User: The site I have in mind on this target poses a mixed chemical problem. A helix offers a greasy patch edged by positive charge, while a neighboring strand offers threonines, exposed backbone and an acidic residue. One binder face has to satisfy both. The target is a PemK-like protein from Rhodobacterales, and the binder is a nanobody. Here are the sequences, numbered sequentially along each chain.

Target: MTDSDTPKIGQVWRYPYLWSHEADAGRIEGAKQRPTAVSLLTTNKEGEDVVMLVPLTTLDPAGNPFAVKVPETELRRAGLDPAVQAWVIANEYNFEAYKRTYYLEPGAHQGQFSSMFIKLVQGKMVEAIKSRKAKGVSRN

Starting nanobody: DVQLQESGGGLVQAGGSLRLSCAASGSTSLLLMMGWWRQAPGKEREFVARIDVHRETVLADSVKGRFTISIDSAENTLALQMNRLKPEDTAVYYCFAIAGGKYWGQGTQVTVSS

A model of the two together, with the target as the first chain:
């Protein structure tokens, strides 16, 4: 039984992503919606389902080892213009217990990365977390 | 995908000790967290303990000071040392893991007799 509004690993959503530097500056809402991928699923100690979401950007990440260039075929799968260069930034994430929030709006799902590509993203994210170089922002 | 296999459950008298193990196999390169939940008859599944990739641990208040969680990184084997067991600790104990997604073992029965 599948709920079409339940976020699944690899899905790309138009999401009001909040960067860690914005959150550090006291902002509580993202400035604009941007393509954002469901990378990891987890559970908090209350037993709630939590998603961990990573942002896409068209700005050259300039030597960030946790940035993953999105291949043309994956841009198409994500519902993005394949002629535009884009990267997933895997050392930043937003996280939320999505059943208590409204940021994953019905109809905002625009595409889905292949299982092979999202596993590459997950690997970079895990590397960033293990090395204490990832920054998470709660959206609850 | 990750497969989880629990072992070490059984029957023990109150005040006794038991050591549970959980072996993780499969796609373990994404492993970020492992832990234990338990479910007693007629109750909801409840959190027991977890350990993350930085060896940071969290234990439920009801088991703090009695249970110890650890991981053998050489064998990807999670352990739960349970001391000073009480009849209220009787439950099915489930291993869980976060490794890209969430994974659960099939559970192992722990029964603490008075």
């Amino acid at each position: 039984m599948t709920d079409s509004d339940t976020p699944k690993i690899g899905q790309v959503w138009r999401y009001p992503y909040l960067w860690s530097h914005e959150a550090d500056a006291g902002r509580i809402e993202g400035a604009k919606q941007r393509p954002t991928a469901v990378s990891l699923l987890t559970t908090n100690k209350e037993g709630e389902d939590v998603v961990m979401l990573v942002p896409l950007t068209t700005l050259d990440p300039a030597g960030n080892p946790f940035a993953v260039k999105v291949p043309e075929t994956e841009l198409r799968r994500a519902g993005l213009d394949p002629a535009v260069q884009a990267w997933v930034i895997a050392n930043e994430y937003n996280f939320e217990a999505y059943k208590r929030t409204y940021y994953l709006e019905p109809g905002a799902h625009q595409g889905q990365f292949s299982s092979m590509f999202i596993k590459l993203v997950q690997g970079k994210m895990v590397e960033a977390i293990k090395s204490r170089k990832a920054k998470g922002v709660s959206r609850n | 995908d990750v497969q989880l296999q629990e072992s070490g459950g059984g029957l023990v008298q109150a005040g006794g000790s038991l050591r549970l193990s959980c072996a993780a196999s499969g796609s373990t390169s994404l492993l970020l967290m492992m832990g234990w939940w338990r479910q007693a008859p007629g109750k909801e599944r409840e959190f027991v303990a977890r350990i993350d990739v930085h060896r940071e641990t969290v234990l439920a208040d009801s088991v703090k000071g009695r249970f110890t969680i650890s991981i053998d990184s050489a064998e990807n084997t999670l352990a739960l040392q349970m001391n000073r067991l009480k009849p209220e600790d009787t439950a099915v104990y489930y291993c869980f893991a976060i490794a890209g997604g969430k994974y659960w073992g099939q559970g192992t029965q722990v029964t603490v007799s008075s």

How does the starting design meet the site?

Reply: With all three loops. In CDR1, Leu30 packs against the target's Gln122 and Val126, and Leu32 against Val126 and Ile129. In CDR2, His54 hydrogen-bonds to the backbone of target Ile129 and Lys130, and Glu56 forms a salt bridge with Arg132. In CDR3, Ile98 packs against Thr42, and Lys102 pairs with Asp49. These structures are modelled, and the effects on binding are likewise judged in silico, from how a model rates the interface; nothing here is measured.

User: Start with CDR1, then. L30V trims the leucine facing Gln122 and Val126 but keeps it hydrophobic. Does this variant bind the target more tightly than the baseline does?

Reply: No, far less tightly, by prediction. Leu30 packs on both target residues, whereas the valine variant has no pose reliable enough to read contacts from. Valine is shorter, so it probably fills this contact less well. The baseline stays as it was.

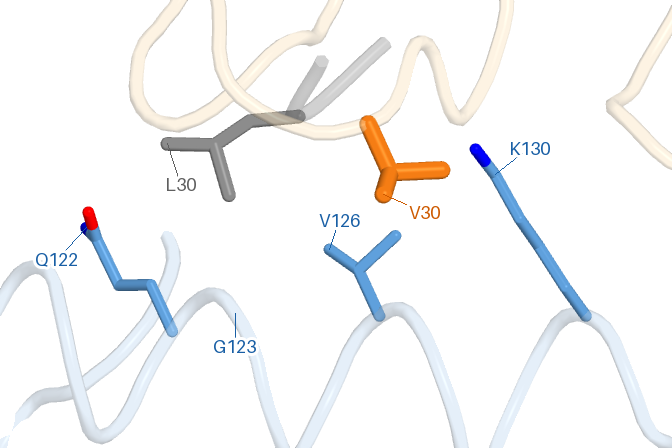
L30V, with the old side chain in gray, the new one in orange and target residues Gln122, Gly123, Val126 and Lys130 in blue. The close-ups each come from a single predicted structure, whose polar contacts are dashed; the discussion ignores those that don't recur across predictions.

User: In CDR2, H54D puts an acid beside the target's Lys130 and Arg132. Is it expected to be affinity-enhancing or affinity-reducing?

Reply: Expected to be strongly reducing. The histidine side chain hydrogen-bonds to the backbone of Ile129 and Lys130 and packs on Ile129 and Arg132. The aspartate design yields no trustworthy pose, so its contacts can't be compared. Perhaps a small acid can't replace the larger aromatic ring, even with positive charge nearby. His54 stays.

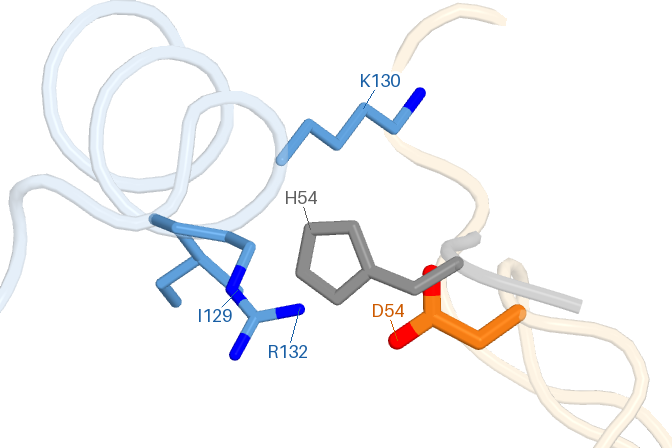
H54D beside target residues Ile129, Lys130 and Arg132.

User: Back at position 30, L30N swaps the leucine for a polar side chain. Would that likely compromise the binder's hold on the target?

Reply: Yes, likely compromising it badly, according to the model. Asn30 still packs on the target's Val126 but loses Gln122. A polar amide is probably a poor partner for the greasy valine. The baseline keeps Leu30.

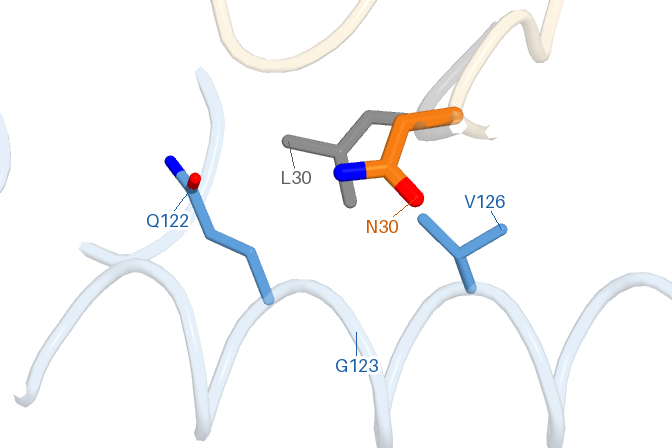
L30N beside target residues Gln122, Gly123 and Val126.

User: Now CDR3. I98L exchanges one hydrophobic side chain for another of the same size, next to target Thr42. Is the variant a weaker or stronger partner for the target?

Reply: Stronger, it appears, in the predictions. Both isoleucine and leucine pack on Thr42, so the listed contact doesn't explain the gain; the different branching may simply fit better. Leu98 joins the baseline.

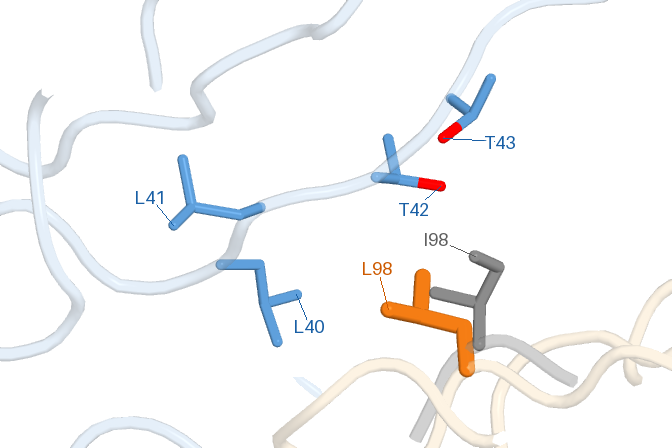
I98L beside target residues Leu40, Leu41, Thr42 and Thr43.

User: Further along CDR3, K102R keeps the positive charge that faces Asp49. Does this design bind the target more tightly than the baseline does?

Reply: Yes, more tightly, as predicted. Lys102 already packs on Leu41 and Thr42 and forms a salt bridge with the target's Asp49. Arg102 keeps all of that and adds hydrogen bonds to the backbone of Thr42 and to Thr43. Arginine can form more hydrogen bonds than lysine, which likely helps on this polar strand. Arg102 is carried forward.

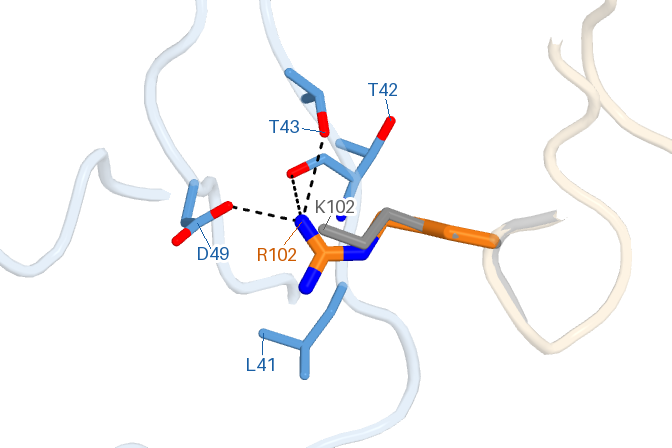
K102R beside target residues Leu41, Thr42, Thr43 and Asp49.

User: What if that arginine becomes a proline? Is R102P expected to be affinity-enhancing or affinity-reducing?

Reply: Expected to be strongly reducing. Arg102's salt bridge, hydrogen bonds and packing all go, Pro102 keeps no lasting contact with the target, and the modelled binder shifts. Proline has no charge to offer Asp49, which probably accounts for part of the loss. The baseline keeps Arg102.

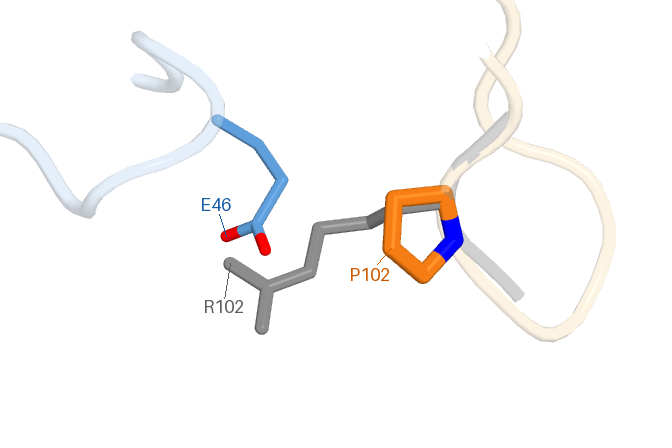
R102P, with the old binder laid onto the new pose, near target residue Glu46.

User: In CDR1, L32I makes a like-for-like hydrophobic change over the target's Val126 and Ile129. Would it likely compromise the binder's hold?

Reply: Unlikely; the predicted hold stays about the same. Ile32 still packs on Val126 but no longer on Ile129, while the binder's His54 gains packing on Lys130. Isoleucine matches leucine in size and greasiness, which may be why little changes. With no clear gain, the baseline keeps Leu32.

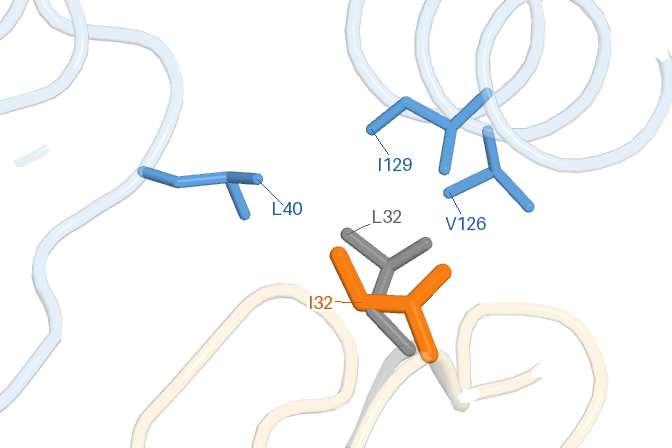
L32I beside target residues Leu40, Val126 and Ile129.

User: Between those two CDR1 leucines sits Leu31, which makes only marginal contact with the target's Lys130. L31G removes its side chain. Is the variant a weaker or stronger partner?

Reply: Much weaker, it appears from the modelling. Gly31 loses the slight touch on Lys130, and the binder's framework Trp37 stops packing on target Gly47. Those changes look too small to explain so large a drop. Leu31 stays in the baseline.

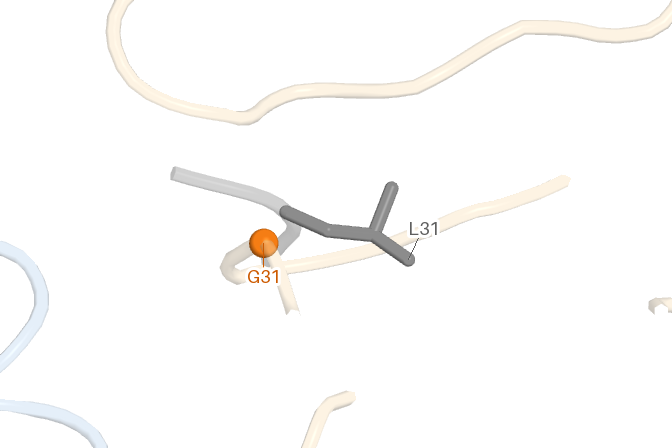
L31G in CDR1, with no target residue close enough to be drawn.

User: At position 98, L98K puts a long charged side chain where the leucine meets Thr42. Does it bind the target more tightly than the baseline does?

Reply: No, far less tightly, by prediction. Leu98 packs on Thr42; with lysine, the model settles on no dependable pose. A charged side chain probably makes a poor substitute for a hydrophobic one here. The baseline keeps Leu98.

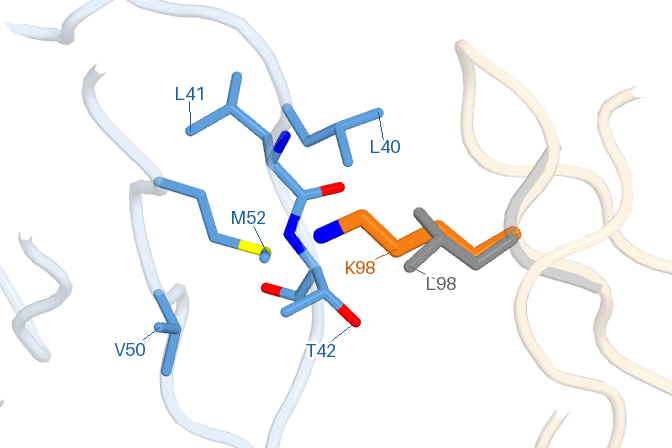
L98K, laid onto the earlier pose, near target residues Leu40, Leu41, Thr42, Val50 and Met52.

User: L32V shortens the CDR1 leucine over Val126 and Ile129. Is it expected to be affinity-enhancing or affinity-reducing?

Reply: Expected to be reducing, plainly but not drastically. Val32 still packs on both target residues, yet the binder's His54 trades its packing on Ile129 for packing on Lys130. Valine is smaller than leucine or isoleucine, so it likely covers the greasy patch less fully. Leu32 remains.

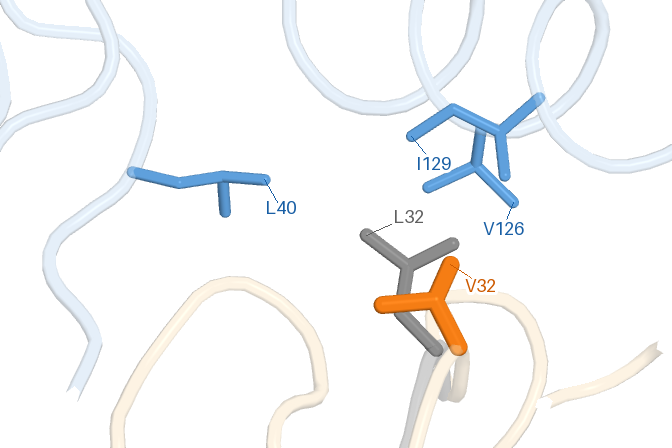
L32V beside target residues Leu40, Val126 and Ile129.

User: L30D places a negative charge against Gln122 and Val126, with the target's Lys119 not far off. Would it likely compromise the hold?

Reply: Yes, likely compromising it severely, in the model's view. Leucine's packing on Gln122 and Val126 gives way to a design without a reliable pose. Aspartate is small and charged, so it probably suits a hydrophobic contact badly. The baseline is unchanged.

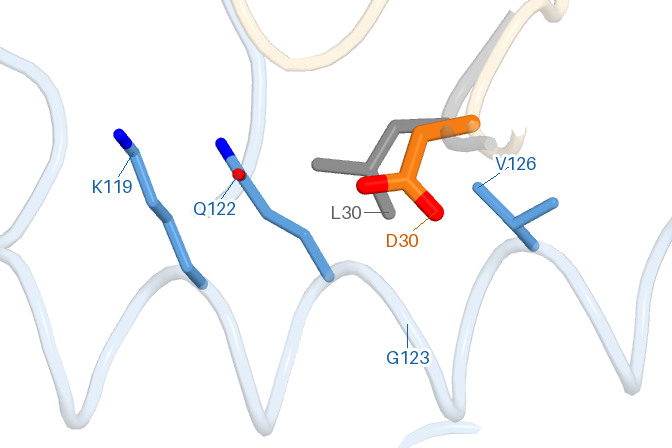
L30D, laid onto the earlier pose, near target residues Lys119, Gln122, Gly123 and Val126.

User: L32R brings a long, positively charged side chain to the Val126 and Ile129 patch. Is this variant a weaker or stronger partner for the target?

Reply: Far weaker, it appears from the predictions. Leu32 packs on both residues, but no pose of the arginine variant can be trusted. Burying a charge against greasy side chains is likely costly. Leu32 holds its place.

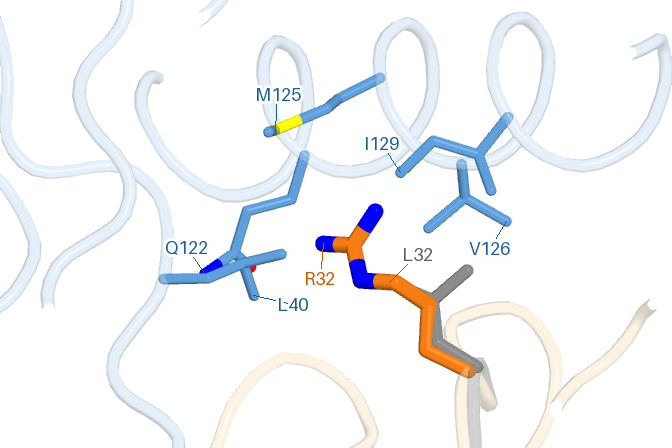
L32R, laid onto the earlier pose, near target residues Leu40, Gln122, Met125, Val126 and Ile129.

User: In CDR3, Gly101 only grazes the target's Ile9. G101Q gives it a longer, polar side chain. Does the variant bind more tightly than the baseline does?

Reply: Yes, more tightly, by prediction. Gln101 still only brushes Ile9, and now Leu40 as well. Contacts that slight don't really explain the improvement, so the reason stays open. Gln101 enters the baseline, alongside Leu98 and Arg102.

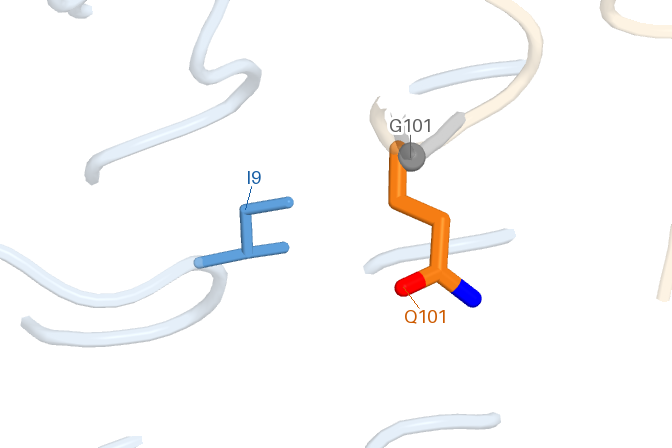
G101Q beside target residue Ile9.

User: With Gln101 in place, is R102P expected to be affinity-enhancing or affinity-reducing?

Reply: Expected to be strongly reducing, as it was before Gln101. This time Pro102 still packs on Leu41 and Thr42, but the salt bridge to Asp49 and the hydrogen bonds at Thr42 and Thr43 are gone. The pose shifts too: His54 no longer packs on Ile129, and the Gly100 backbone loses its hydrogen bond to target Gln122. Packing alone apparently can't replace arginine's polar contacts. Arg102 stays.

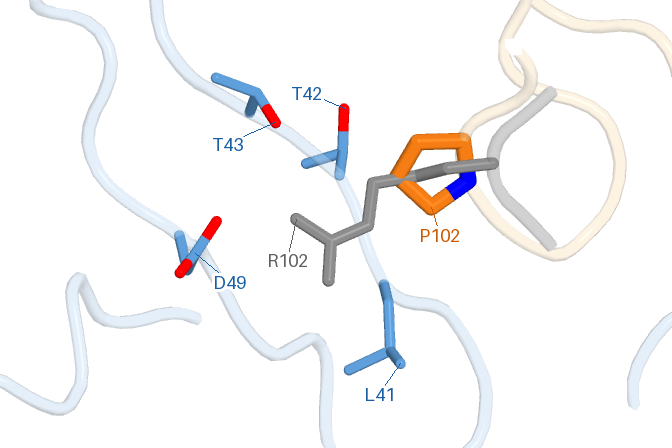
R102P, in the design carrying Gln101, beside target residues Leu41, Thr42, Thr43 and Asp49.

User: Then consider Gly100 itself, whose backbone bonds to Gln122. G100T adds a small side chain there. Would it likely compromise the hold?

Reply: Yes, likely compromising it, to a plain but not extreme degree in the predictions. The backbone bond survives, Thr100 adds packing on Gln122, and the binder's Ser29 gains a backbone hydrogen bond to Lys130. In exchange, Leu30 stops packing on Gln122 and His54 on Ile129. The added bulk may crowd out those contacts. Gly100 is kept.

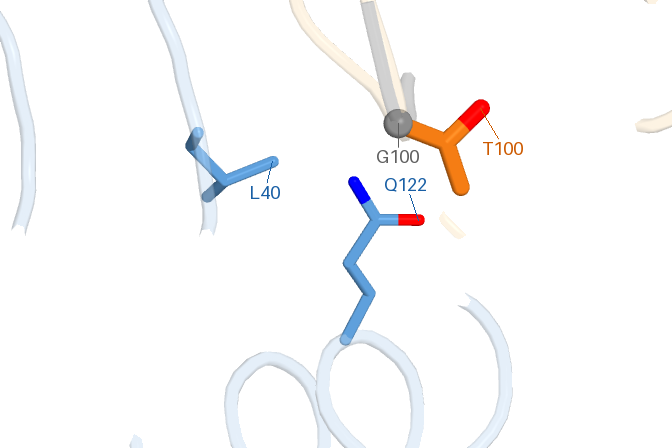
G100T beside target residues Leu40 and Gln122.

User: L32E tests a negative charge over Val126 and Ile129. Is the variant a weaker or stronger partner for the target?

Reply: Far weaker, it appears, again only by prediction. Leucine's packing on both residues is replaced by a design with no pose to rely on. As arginine fares just as badly here, charge of either sign seems unsuited to the patch. The baseline keeps Leu32.

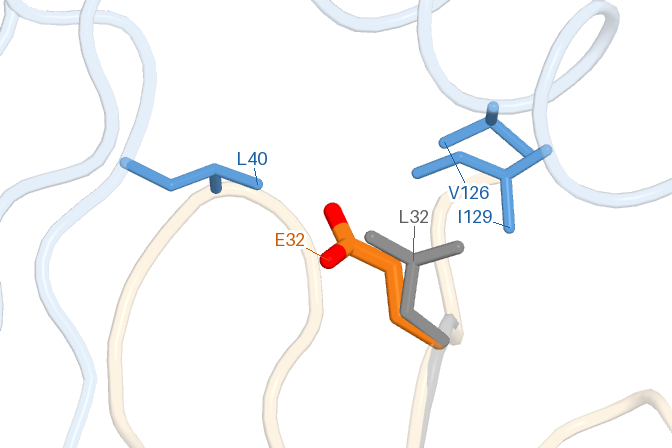
L32E, laid onto the earlier pose, near target residues Leu40, Val126 and Ile129.

User: And L32I, now that Gln101 is present: does it bind the target more tightly than the baseline does?

Reply: No, about as tightly, by prediction. Ile32 keeps its packing on Val126 and loses Ile129, as it does without Gln101. Similar size and greasiness probably make the two side chains near equals. The baseline keeps Leu32.

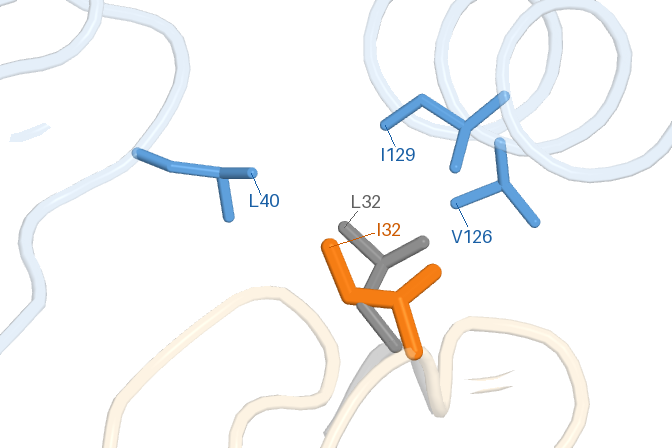
L32I, in the design carrying Gln101, beside target residues Leu40, Val126 and Ile129.

User: Which design is the overall best, then?

Reply: The one carrying I98L, K102R and G101Q together. It is predicted to bind far better than the starting design.

Best design: DVQLQESGGGLVQAGGSLRLSCAASGSTSLLLMMGWWRQAPGKEREFVARIDVHRETVLADSVKGRFTISIDSAENTLALQMNRLKPEDTAVYYCFALAGQRYWGQGTQVTVSS

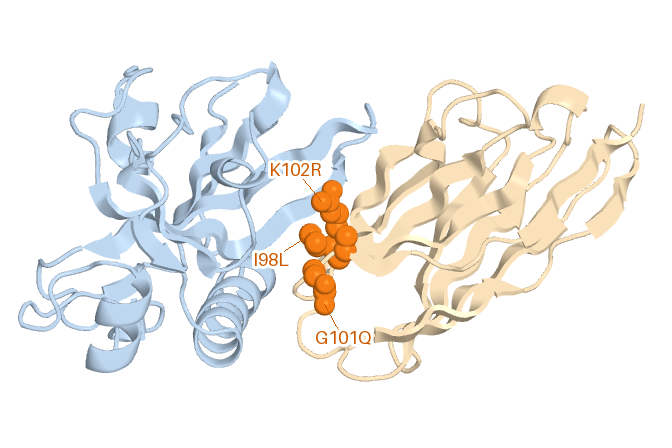
The whole complex, with the target in pale blue, the binder in pale orange and the changed side chains as orange spheres.

User: So what does this target want from a binder?

Reply: The predictions favor a greasy CDR1 against the helix. Position 30 wants leucine: valine, asparagine and aspartate all fare far worse. Position 32 accepts leucine or isoleucine, loses something with valine, and rejects either charge. Leu31 is worth keeping too, though its few contacts don't show why.

In CDR2, His54 looks valuable for its bonds to the backbone of Ile129 and Lys130, and aspartate is a poor replacement. Val53, which packs on Lys130, and Glu56, which pairs with Arg132, are untested, so keeping them rests on their modelled contacts alone.

In CDR3, position 98 favors leucine over isoleucine and should not carry lysine. Position 102 wants a positive side chain rich in hydrogen bonds, facing Asp49, Thr42 and Thr43: arginine is favored over lysine, and proline is to be avoided. Glycine suits position 100 better than threonine. Glutamine helps at position 101, for reasons the contacts leave unclear.

In short, the predictions favor hydrophobic side chains of full length against the helix, an arginine on the strand, and no charge where the leucines pack.